Target, DUF3107 domain-containing protein: MPSTTTIDIHVEDRQILDERLDAAVKDLQEAAMLTGTHGIIVTRNRPGSYTATLSEQVPFGMTREIIL

Starting antibody Fv, with heavy (H:) and light (L:) chains each numbered sequentially: VH: QVQLVQSGAEVKKPGASVKVSCKASGYTSTNYYIHWVRQAPGQGLEWMGTINFNSGTTNYAQKFQGRVSMTRDTSTSTVYMELSSLRYEDTAVYYCARSRNFSVEDSGGFSVMALNYWGQGTLVTVSS VL: QSVLTQPASVSGSPGQSITISCTGTSSFNIDGDGVSWYQQHPGKAPKLMIYEGRLRRSGVSSRFSGSKSGNTASLTISGLQAEDEADYYCFSSESSNYAVFGGGTKLTVL

Here is the predicted structure of the unmutated complex.
Amino acid sequence: MPSTTTIDIHVEDRQILDERLDAAVKDLQEAAMLTGTHGIIVTRNRPGSYTATLSEQVPFGMTREIIL
Amino acid sequence: QVQLVQSGAEVKKPGASVKVSCKASGYTSTNYYIHWVRQAPGQGLEWMGTINFNSGTTNYAQKFQGRVSMTRDTSTSTVYMELSSLRYEDTAVYYCARSRNFSVEDSGGFSVMALNYWGQGTLVTVSS
Amino acid sequence: QSVLTQPASVSGSPGQSITISCTGTSSFNIDGDGVSWYQQHPGKAPKLMIYEGRLRRSGVSSRFSGSKSGNTASLTISGLQAEDEADYYCFSSESSNYAVFGGGTKLTVL
Repeated sequence: MPSTTTIDIHVEDRQILDERLDAAVKDLQEAAMLTGTHGIIVTRNRPGSYTATLSEQVPFGMTREIIL
Repeated sequence: QVQLVQSGAEVKKPGASVKVSCKASGYTSTNYYIHWVRQAPGQGLEWMGTINFNSGTTNYAQKFQGRVSMTRDTSTSTVYMELSSLRYEDTAVYYCARSRNFSVEDSGGFSVMALNYWGQGTLVTVSS
Repeated sequence: QSVLTQPASVSGSPGQSITISCTGTSSFNIDGDGVSWYQQHPGKAPKLMIYEGRLRRSGVSSRFSGSKSGNTASLTISGLQAEDEADYYCFSSESSNYAVFGGGTKLTVL
């Protein structure tokens, strides 16, 4: 079944941002369970602009958060 | 909704140690950092350090390196801050606060994001 | 002493605008996109007002705004009201080291 591999998040309220990032990670963790080969990277691209994505560079079951 | 509840007030003698707890409740995500911030009477806020709740990795302010220890218990969603070799100037209200910390891609450092959830504070008094 | 310098106090009359600065010392480069601002009333925990330099937390009045220029972040409060009387702190990190609060600014509304 195809699943989302990347989720873009644009929010201005910090509390809503945290909730959306947590929800995005949870959704990607469910997708990652299908193969067991990818972890998750959360990237802040710029203020208020985030990307969460499945990545082979992160061990399955882990999430790495970075700033470009 | 996340709440941070801290342990009660403490009175300690110079030279002793104190361990303050901070329990998270509400939404159960583990992908966050707990910071400890203190405020001596009439003084400003002083960042002491942070612990990654998921990994247990810590980053301490230089002033407290060697005297502070932060640990967590994932089974109870609780973080602990222990400050040793207490002095009179360690009398303060100690807060825990939550953020997301992002690793800086090229340097291995941290960029501490907003502290959007705060505990109620724990008064620690160092007195003979 | 903090490596983030804030004025010790500022004052203004109701309806005026004021600006609180937060400047890194020569050895501290502010991550302007990581600066947050906190309001603290006596006896209370700090409250997040501005994050990521200029983004306002939901529920915070549009009278509060954040900006940056060079190694200085600024909090501007327009239309001063009595409830704005409080202590204000900036908070920043350097990408390679640690996080720190500014020394704090007491705002008095006359």

All structures and binding effects were predicted from computer-modeled interfaces, not measured.

Trial 1 predicted that as long as N to S at position H:31 was included, the binder would underperform the starting design, which served as the first reference. Neither version could be placed reliably on the target, so no contact explained the cost of shortening this polar CDR-H1 side chain.

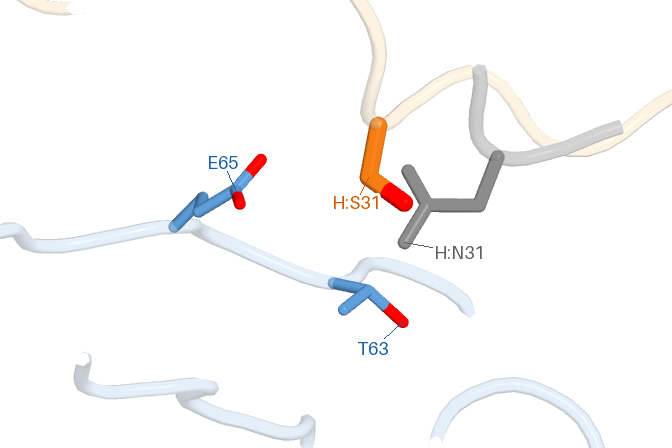
N to S at position H:31 near target T63 and E65, with the old side chain in gray, the new one in orange and target residues in blue. Dashes in these pictures mark polar contacts in a single prediction; the text counts only contacts that most of the models share.

Trial 2 modeled Y to F at position H:117, which appeared to impair binding. The substitution removed a hydroxyl from the end of CDR-H3, but both poses were too uncertain to show whether a hydrogen bond went with it.

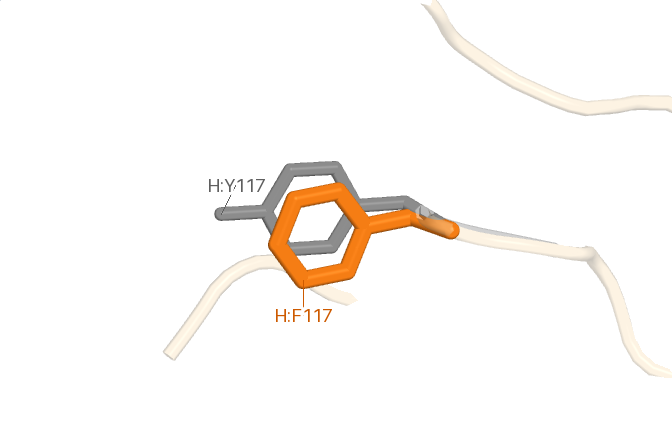
Y to F at position H:117, with the old binder overlaid on the new pose and no target residue near enough to draw.

In trial 3, predicted binding after T to S at position H:30 was worse than that of the reference. This CDR-H1 residue kept its hydroxyl and lost a methyl group, and the binding mode remained unresolved.

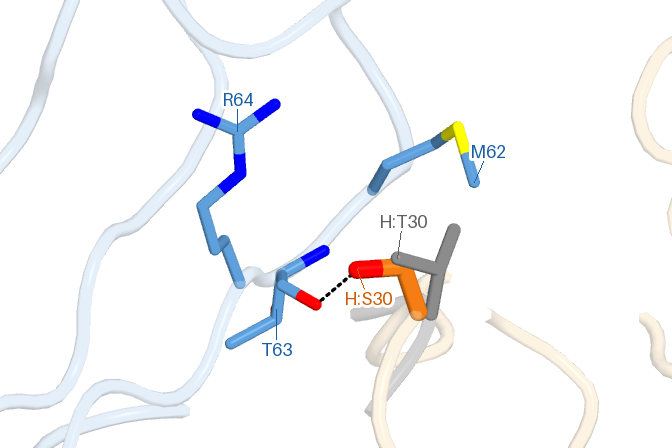
T to S at position H:30 near target M62, T63 and R64, with the old binder overlaid on the new pose.

Under M to L at position H:113 in trial 4, computed affinity went down. A branched side chain replaced a flexible one in CDR-H3, again with no dependable structure to explain the loss.

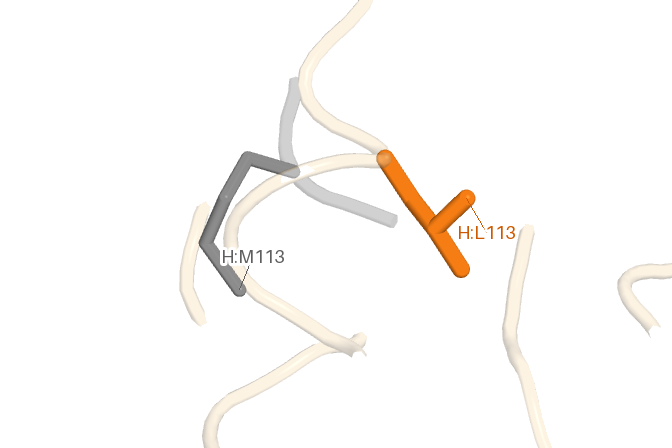
M to L at position H:113, with the old binder overlaid on the new pose and no target residue near enough to draw.

The trial 5 mutant, A to G at position H:114, was expected to bind more avidly than the reference. The complex now had a credible pose, in which the glycine backbone hydrogen-bonded to target R14. Removing the methyl group may have given CDR-H3 the room or flexibility to settle there. This design became the reference.

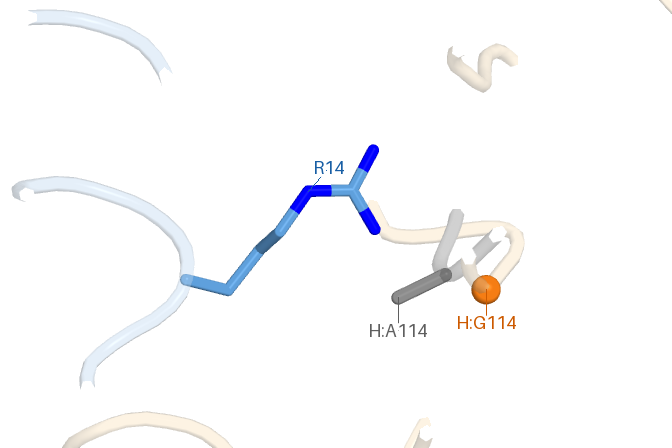
A to G at position H:114 beside target R14.

With V to G at position H:104 included in trial 6, the binder was predicted to underperform the reference. The valine had only grazed target I67, yet without it the pose became uncertain again. Its branched side chain may have helped keep this stretch of CDR-H3 extended.

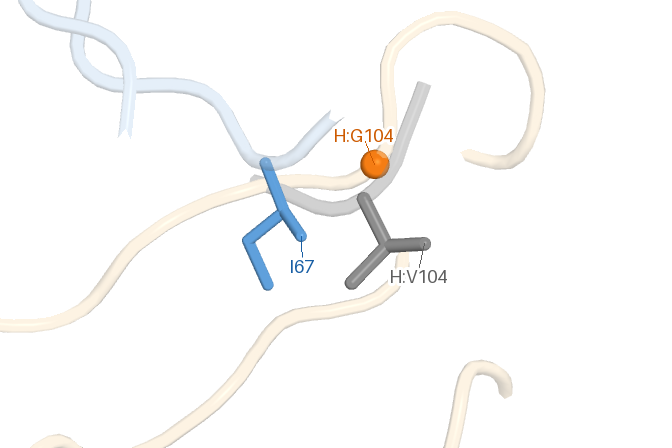
V to G at position H:104 beside target I67.

Trial 7 modeled S to Y at position H:103, which appeared to enhance binding. This CDR-H3 residue kept its main-chain hydrogen bonds to the backbone of target E65 and I67, while the new ring lay against target I66. Neighboring H:V104 also packed against target I67. The likely benefit was nonpolar contact added along an existing strand pairing, and the substitution was carried forward.

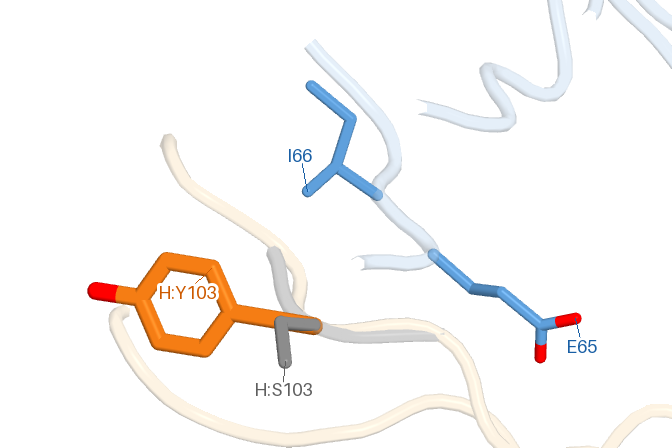
S to Y at position H:103 with target E65 and I66.

In trial 8, predicted binding after S to R at position H:111 was far better than that of the reference. The CDR-H3 serine had scarcely reached target R44 and I67. Arginine packed against target I67, although it brought a like charge close to target R44.

Farther away, H:Y27 gained contact with target E19 and a hydrogen bond to target D22, and H:S29 met target D18. H:R100 lost its hydrogen bond to the target D18 backbone, and H:M113 stopped packing against target R14 and L17. The gain may have reflected a wider adjustment that seated CDR-H1 on the target helix. The arginine joined the reference.

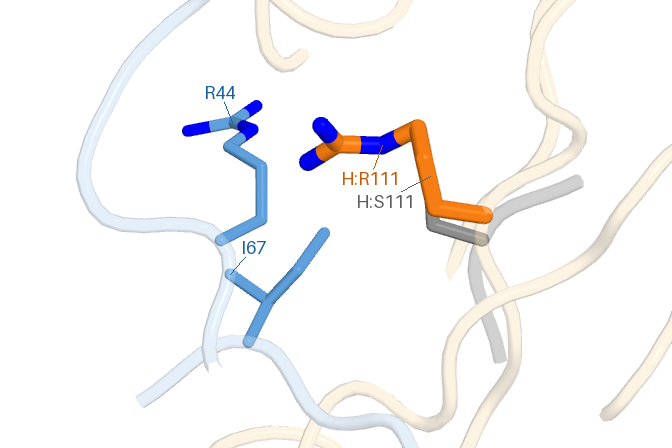
S to R at position H:111 with target R44 and I67.

Under R to F at position H:111 in trial 9, computed affinity fell sharply. Phenylalanine removed the like-charge pairing and rested against target R44 and I67, and the contacts that H:R100 and H:M113 had lost in trial 8 returned. However, H:Y27 lost its packing with target E19, and H:S29 its contacts with target D18 and D22. Engagement of CDR-H1 seemed to matter more than relief of local repulsion, and arginine stayed.

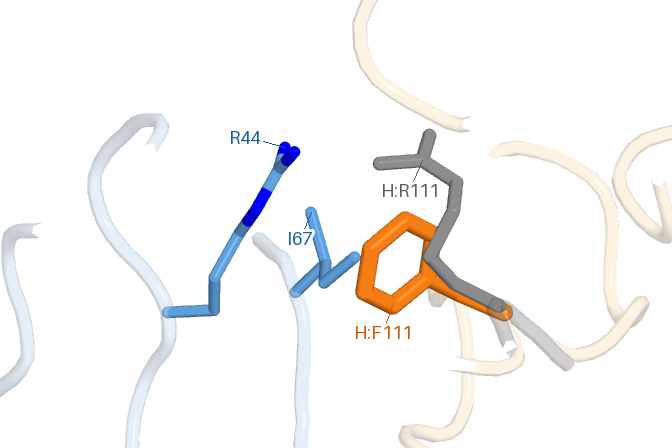
R to F at position H:111 with target R44 and I67.

The trial 10 mutant, G to E at position H:114, was expected to bind far less avidly than the reference. Glycine by then only brushed target R14, and glutamate made similarly faint contact with target L17. L:E52 gained hydrogen bonds to target G48 and Y50, but H:R100 lost its packing with target D18, as did H:Y103 and H:E105 with target I66. Since alanine had also trailed glycine, a side chain here probably disturbed the loop's fit.

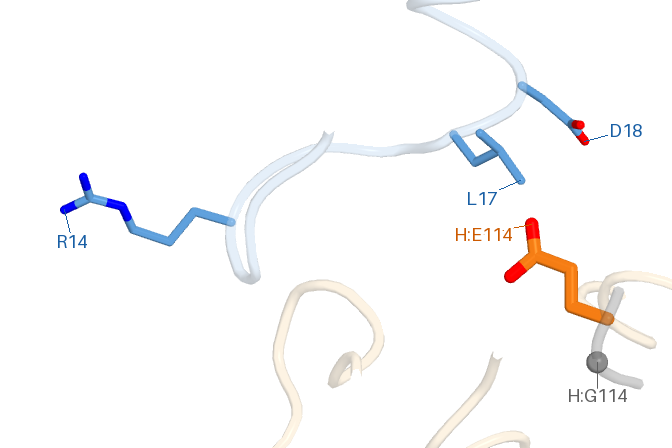
G to E at position H:114 with target R14, L17 and D18.

Trial 11 predicted that as long as F to I at position H:102 was included, the binder would fall far short of the reference. This CDR-H3 phenylalanine had nestled among target L21, V42, R44, Y50, E65, I66 and I67, where helix and strands met. With isoleucine, no reliable pose emerged. Hydrophobicity alone was apparently insufficient, perhaps because a smaller, branched group could not fill the space of a flat ring.

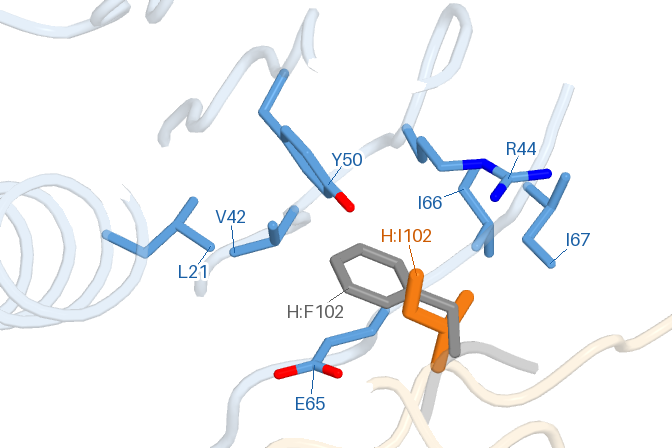
F to I at position H:102 among target L21, V42, R44, Y50, E65, I66 and I67.

Trial 12 modeled Y to G at position H:103, which appeared to impair binding severely. The backbone pairing with target E65 and I67 survived, but the packing against target I66 vanished. H:V104 also lost its packing with target I67, and L:R57 its hydrogen bond to target Q15. Like the comparison with serine, this suggested that the ring supplied something backbone bonds could not.

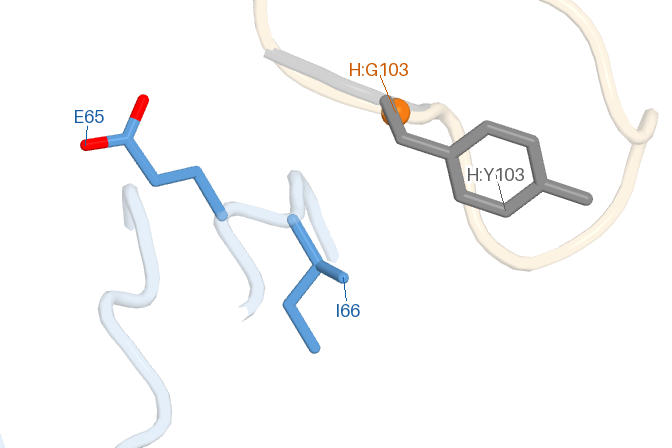
Y to G at position H:103 with target E65 and I66.

In trial 13, predicted binding after L to F at position L:55 was far worse than that of the reference. The larger CDR-L2 side chain kept leucine's contacts with target E12 and P47 and also reached target G48, while H:N116 gained a hydrogen bond to target D18. Yet H:Y27 lost its packing with target E19, as did H:S29 and H:R100 with target D18. Extra bulk against the target loops may have shifted the heavy chain on the helix.

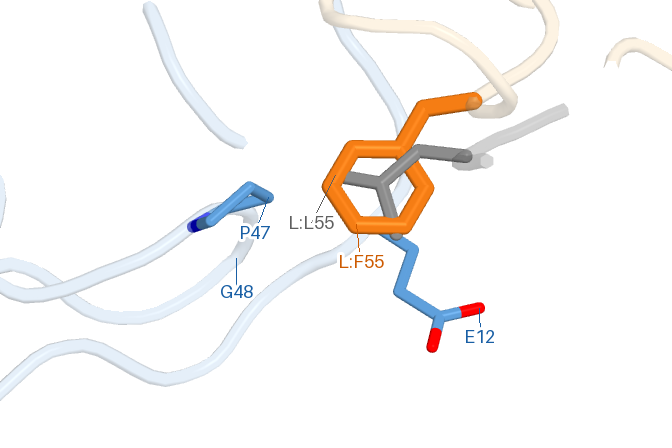
L to F at position L:55 with target E12, P47 and G48.

Under E to V at position H:105 in trial 14, computed affinity went down. Both CDR-H3 residues lay against target I66 and L68 and paired with the backbone of target I67, so local contacts did not explain the decline. Elsewhere, H:N116 gained a hydrogen bond to target D18, while H:Y27, H:S29 and H:R100 lost the same helix packing as in trial 13.

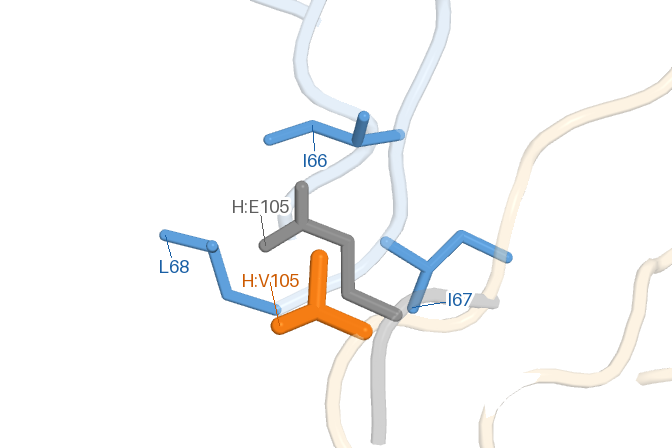
E to V at position H:105 with target I66, I67 and L68.

The trial 15 mutant, R to K at position H:111, was expected to bind much less avidly than the reference. Like arginine, lysine touched target I67 and sat near target R44. H:M113 gained contact with target L17 and L:E52 a hydrogen bond to target Y50, but the salt bridge from H:R98 to target D18 broke, and CDR-H1 packing against target D18 and E19 was lost. With serine, phenylalanine and lysine all behind, arginine's reach or guanidinium shape seemed more important than charge or bulk alone.

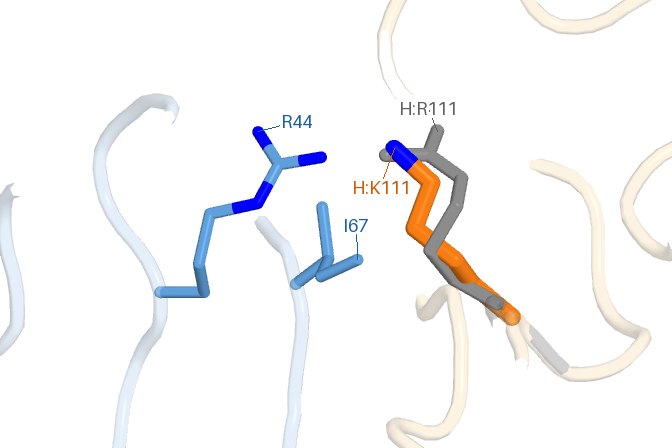
R to K at position H:111 with target R44 and I67.

With F to E at position H:102 included in trial 16, the binder was predicted to underperform the reference by a wide margin. As with isoleucine, the ring's extensive contacts gave way to an uncertain pose. A carboxylate would presumably have been costly to bury beside target L21, V42 and I67, even with target R44 nearby.

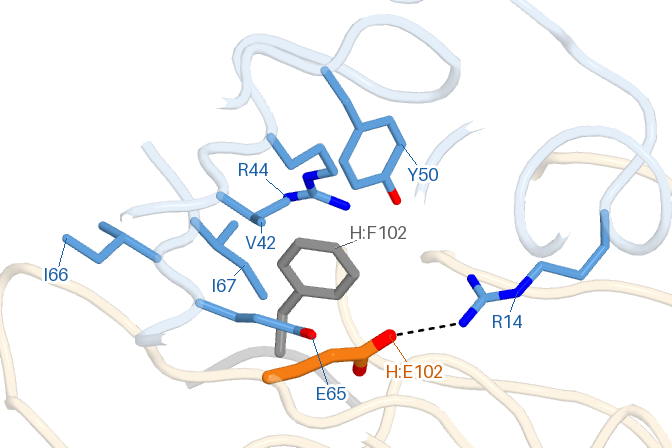
F to E at position H:102 with target R14, V42, R44, Y50, E65, I66 and I67.

Trial 17 modeled Y to E at position H:103, which appeared to weaken binding greatly. Glutamate kept the backbone pairing and formed a salt bridge with target R64, but gave up the packing against target I66. H:R100 traded contacts and H:M113 gained packing with target R14, while H:F102 lost its packing with target L21 and H:S29 with target D18. Tyrosine had now outdone serine, glycine and glutamate, plausibly because it alone covered target I66.

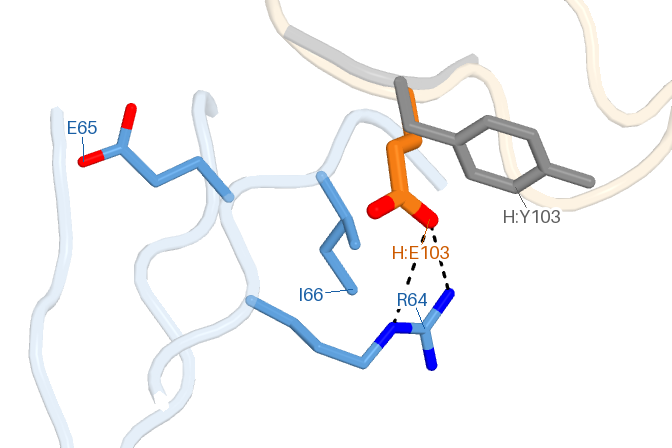
Y to E at position H:103 with target R64, E65 and I66.

In trial 18, predicted binding after L to G at position L:55 was much worse than that of the reference. Glycine lost contact with target P47 and hardly reached target E12. L:E52 gained a hydrogen bond to target Y50, but H:Y27 let go of target E19 and D22, and H:S29 of target D18. Since phenylalanine had also fared poorly, a medium-sized side chain here seemed to position the Fv best.

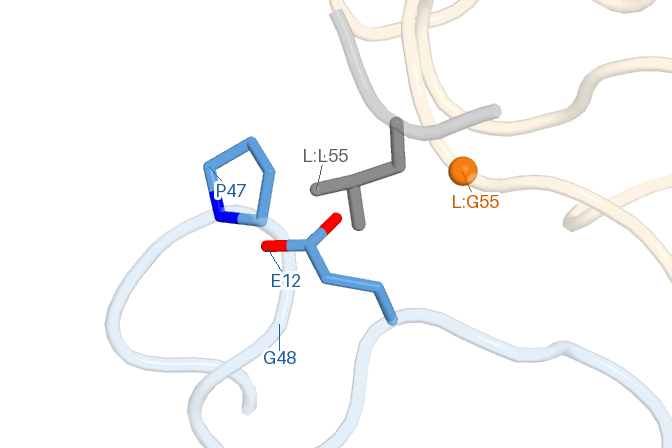
L to G at position L:55 with target E12, P47 and G48.

The best design overall came from trial 8 and combined A to G at position H:114, S to Y at position H:103 and S to R at position H:111. It had a confidently modeled interface and was predicted to bind far better than the starting design.

Final sequence: VH: QVQLVQSGAEVKKPGASVKVSCKASGYTSTNYYIHWVRQAPGQGLEWMGTINFNSGTTNYAQKFQGRVSMTRDTSTSTVYMELSSLRYEDTAVYYCARSRNFYVEDSGGFRVMGLNYWGQGTLVTVSS VL: QSVLTQPASVSGSPGQSITISCTGTSSFNIDGDGVSWYQQHPGKAPKLMIYEGRLRRSGVSSRFSGSKSGNTASLTISGLQAEDEADYYCFSSESSNYAVFGGGTKLTVL

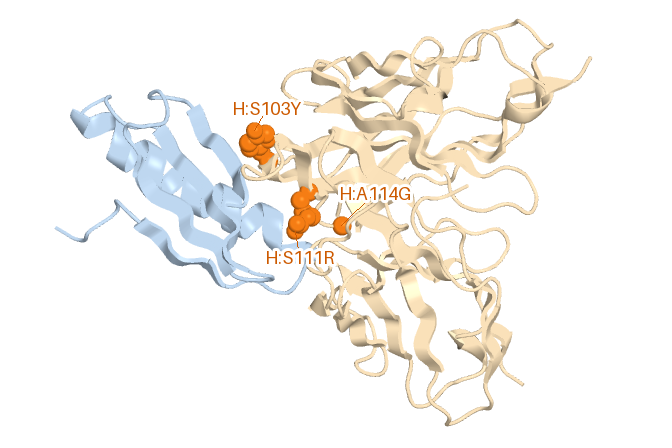
The whole final complex, with the target in pale blue, the binder in pale orange and side chains that differ from the start as orange spheres.

The predictions favored an interface centered on CDR-H3. It called for an aromatic ring at H:102 between the target's helix and strands, backbone pairing from H:103 and H:105 along target E65 to I67, and tyrosine at H:103 to cover target I66. Valine at H:104, glutamate at H:105, arginine at H:111 and glycine at H:114 were each preferred to the alternatives tried.

Around that core, the best model met the acidic target helix with salt bridges from H:R98 and H:R100 and contacts from H:Y27 and H:S29, although none of these was substituted directly. H:N31 hydrogen-bonded to target E65 and H:Y117 to target Q15, H:M113 lay against target Y50, and a medium-sized aliphatic residue at L:55 suited target E12 and P47.

The predictions disfavored removing the rings at H:102 and H:103, adding a side chain at H:114, replacing H:R111 even with lysine, and making L:55 much larger or smaller. Above all, they favored holding the target's helix and strand together over gaining a local contact at the expense of either.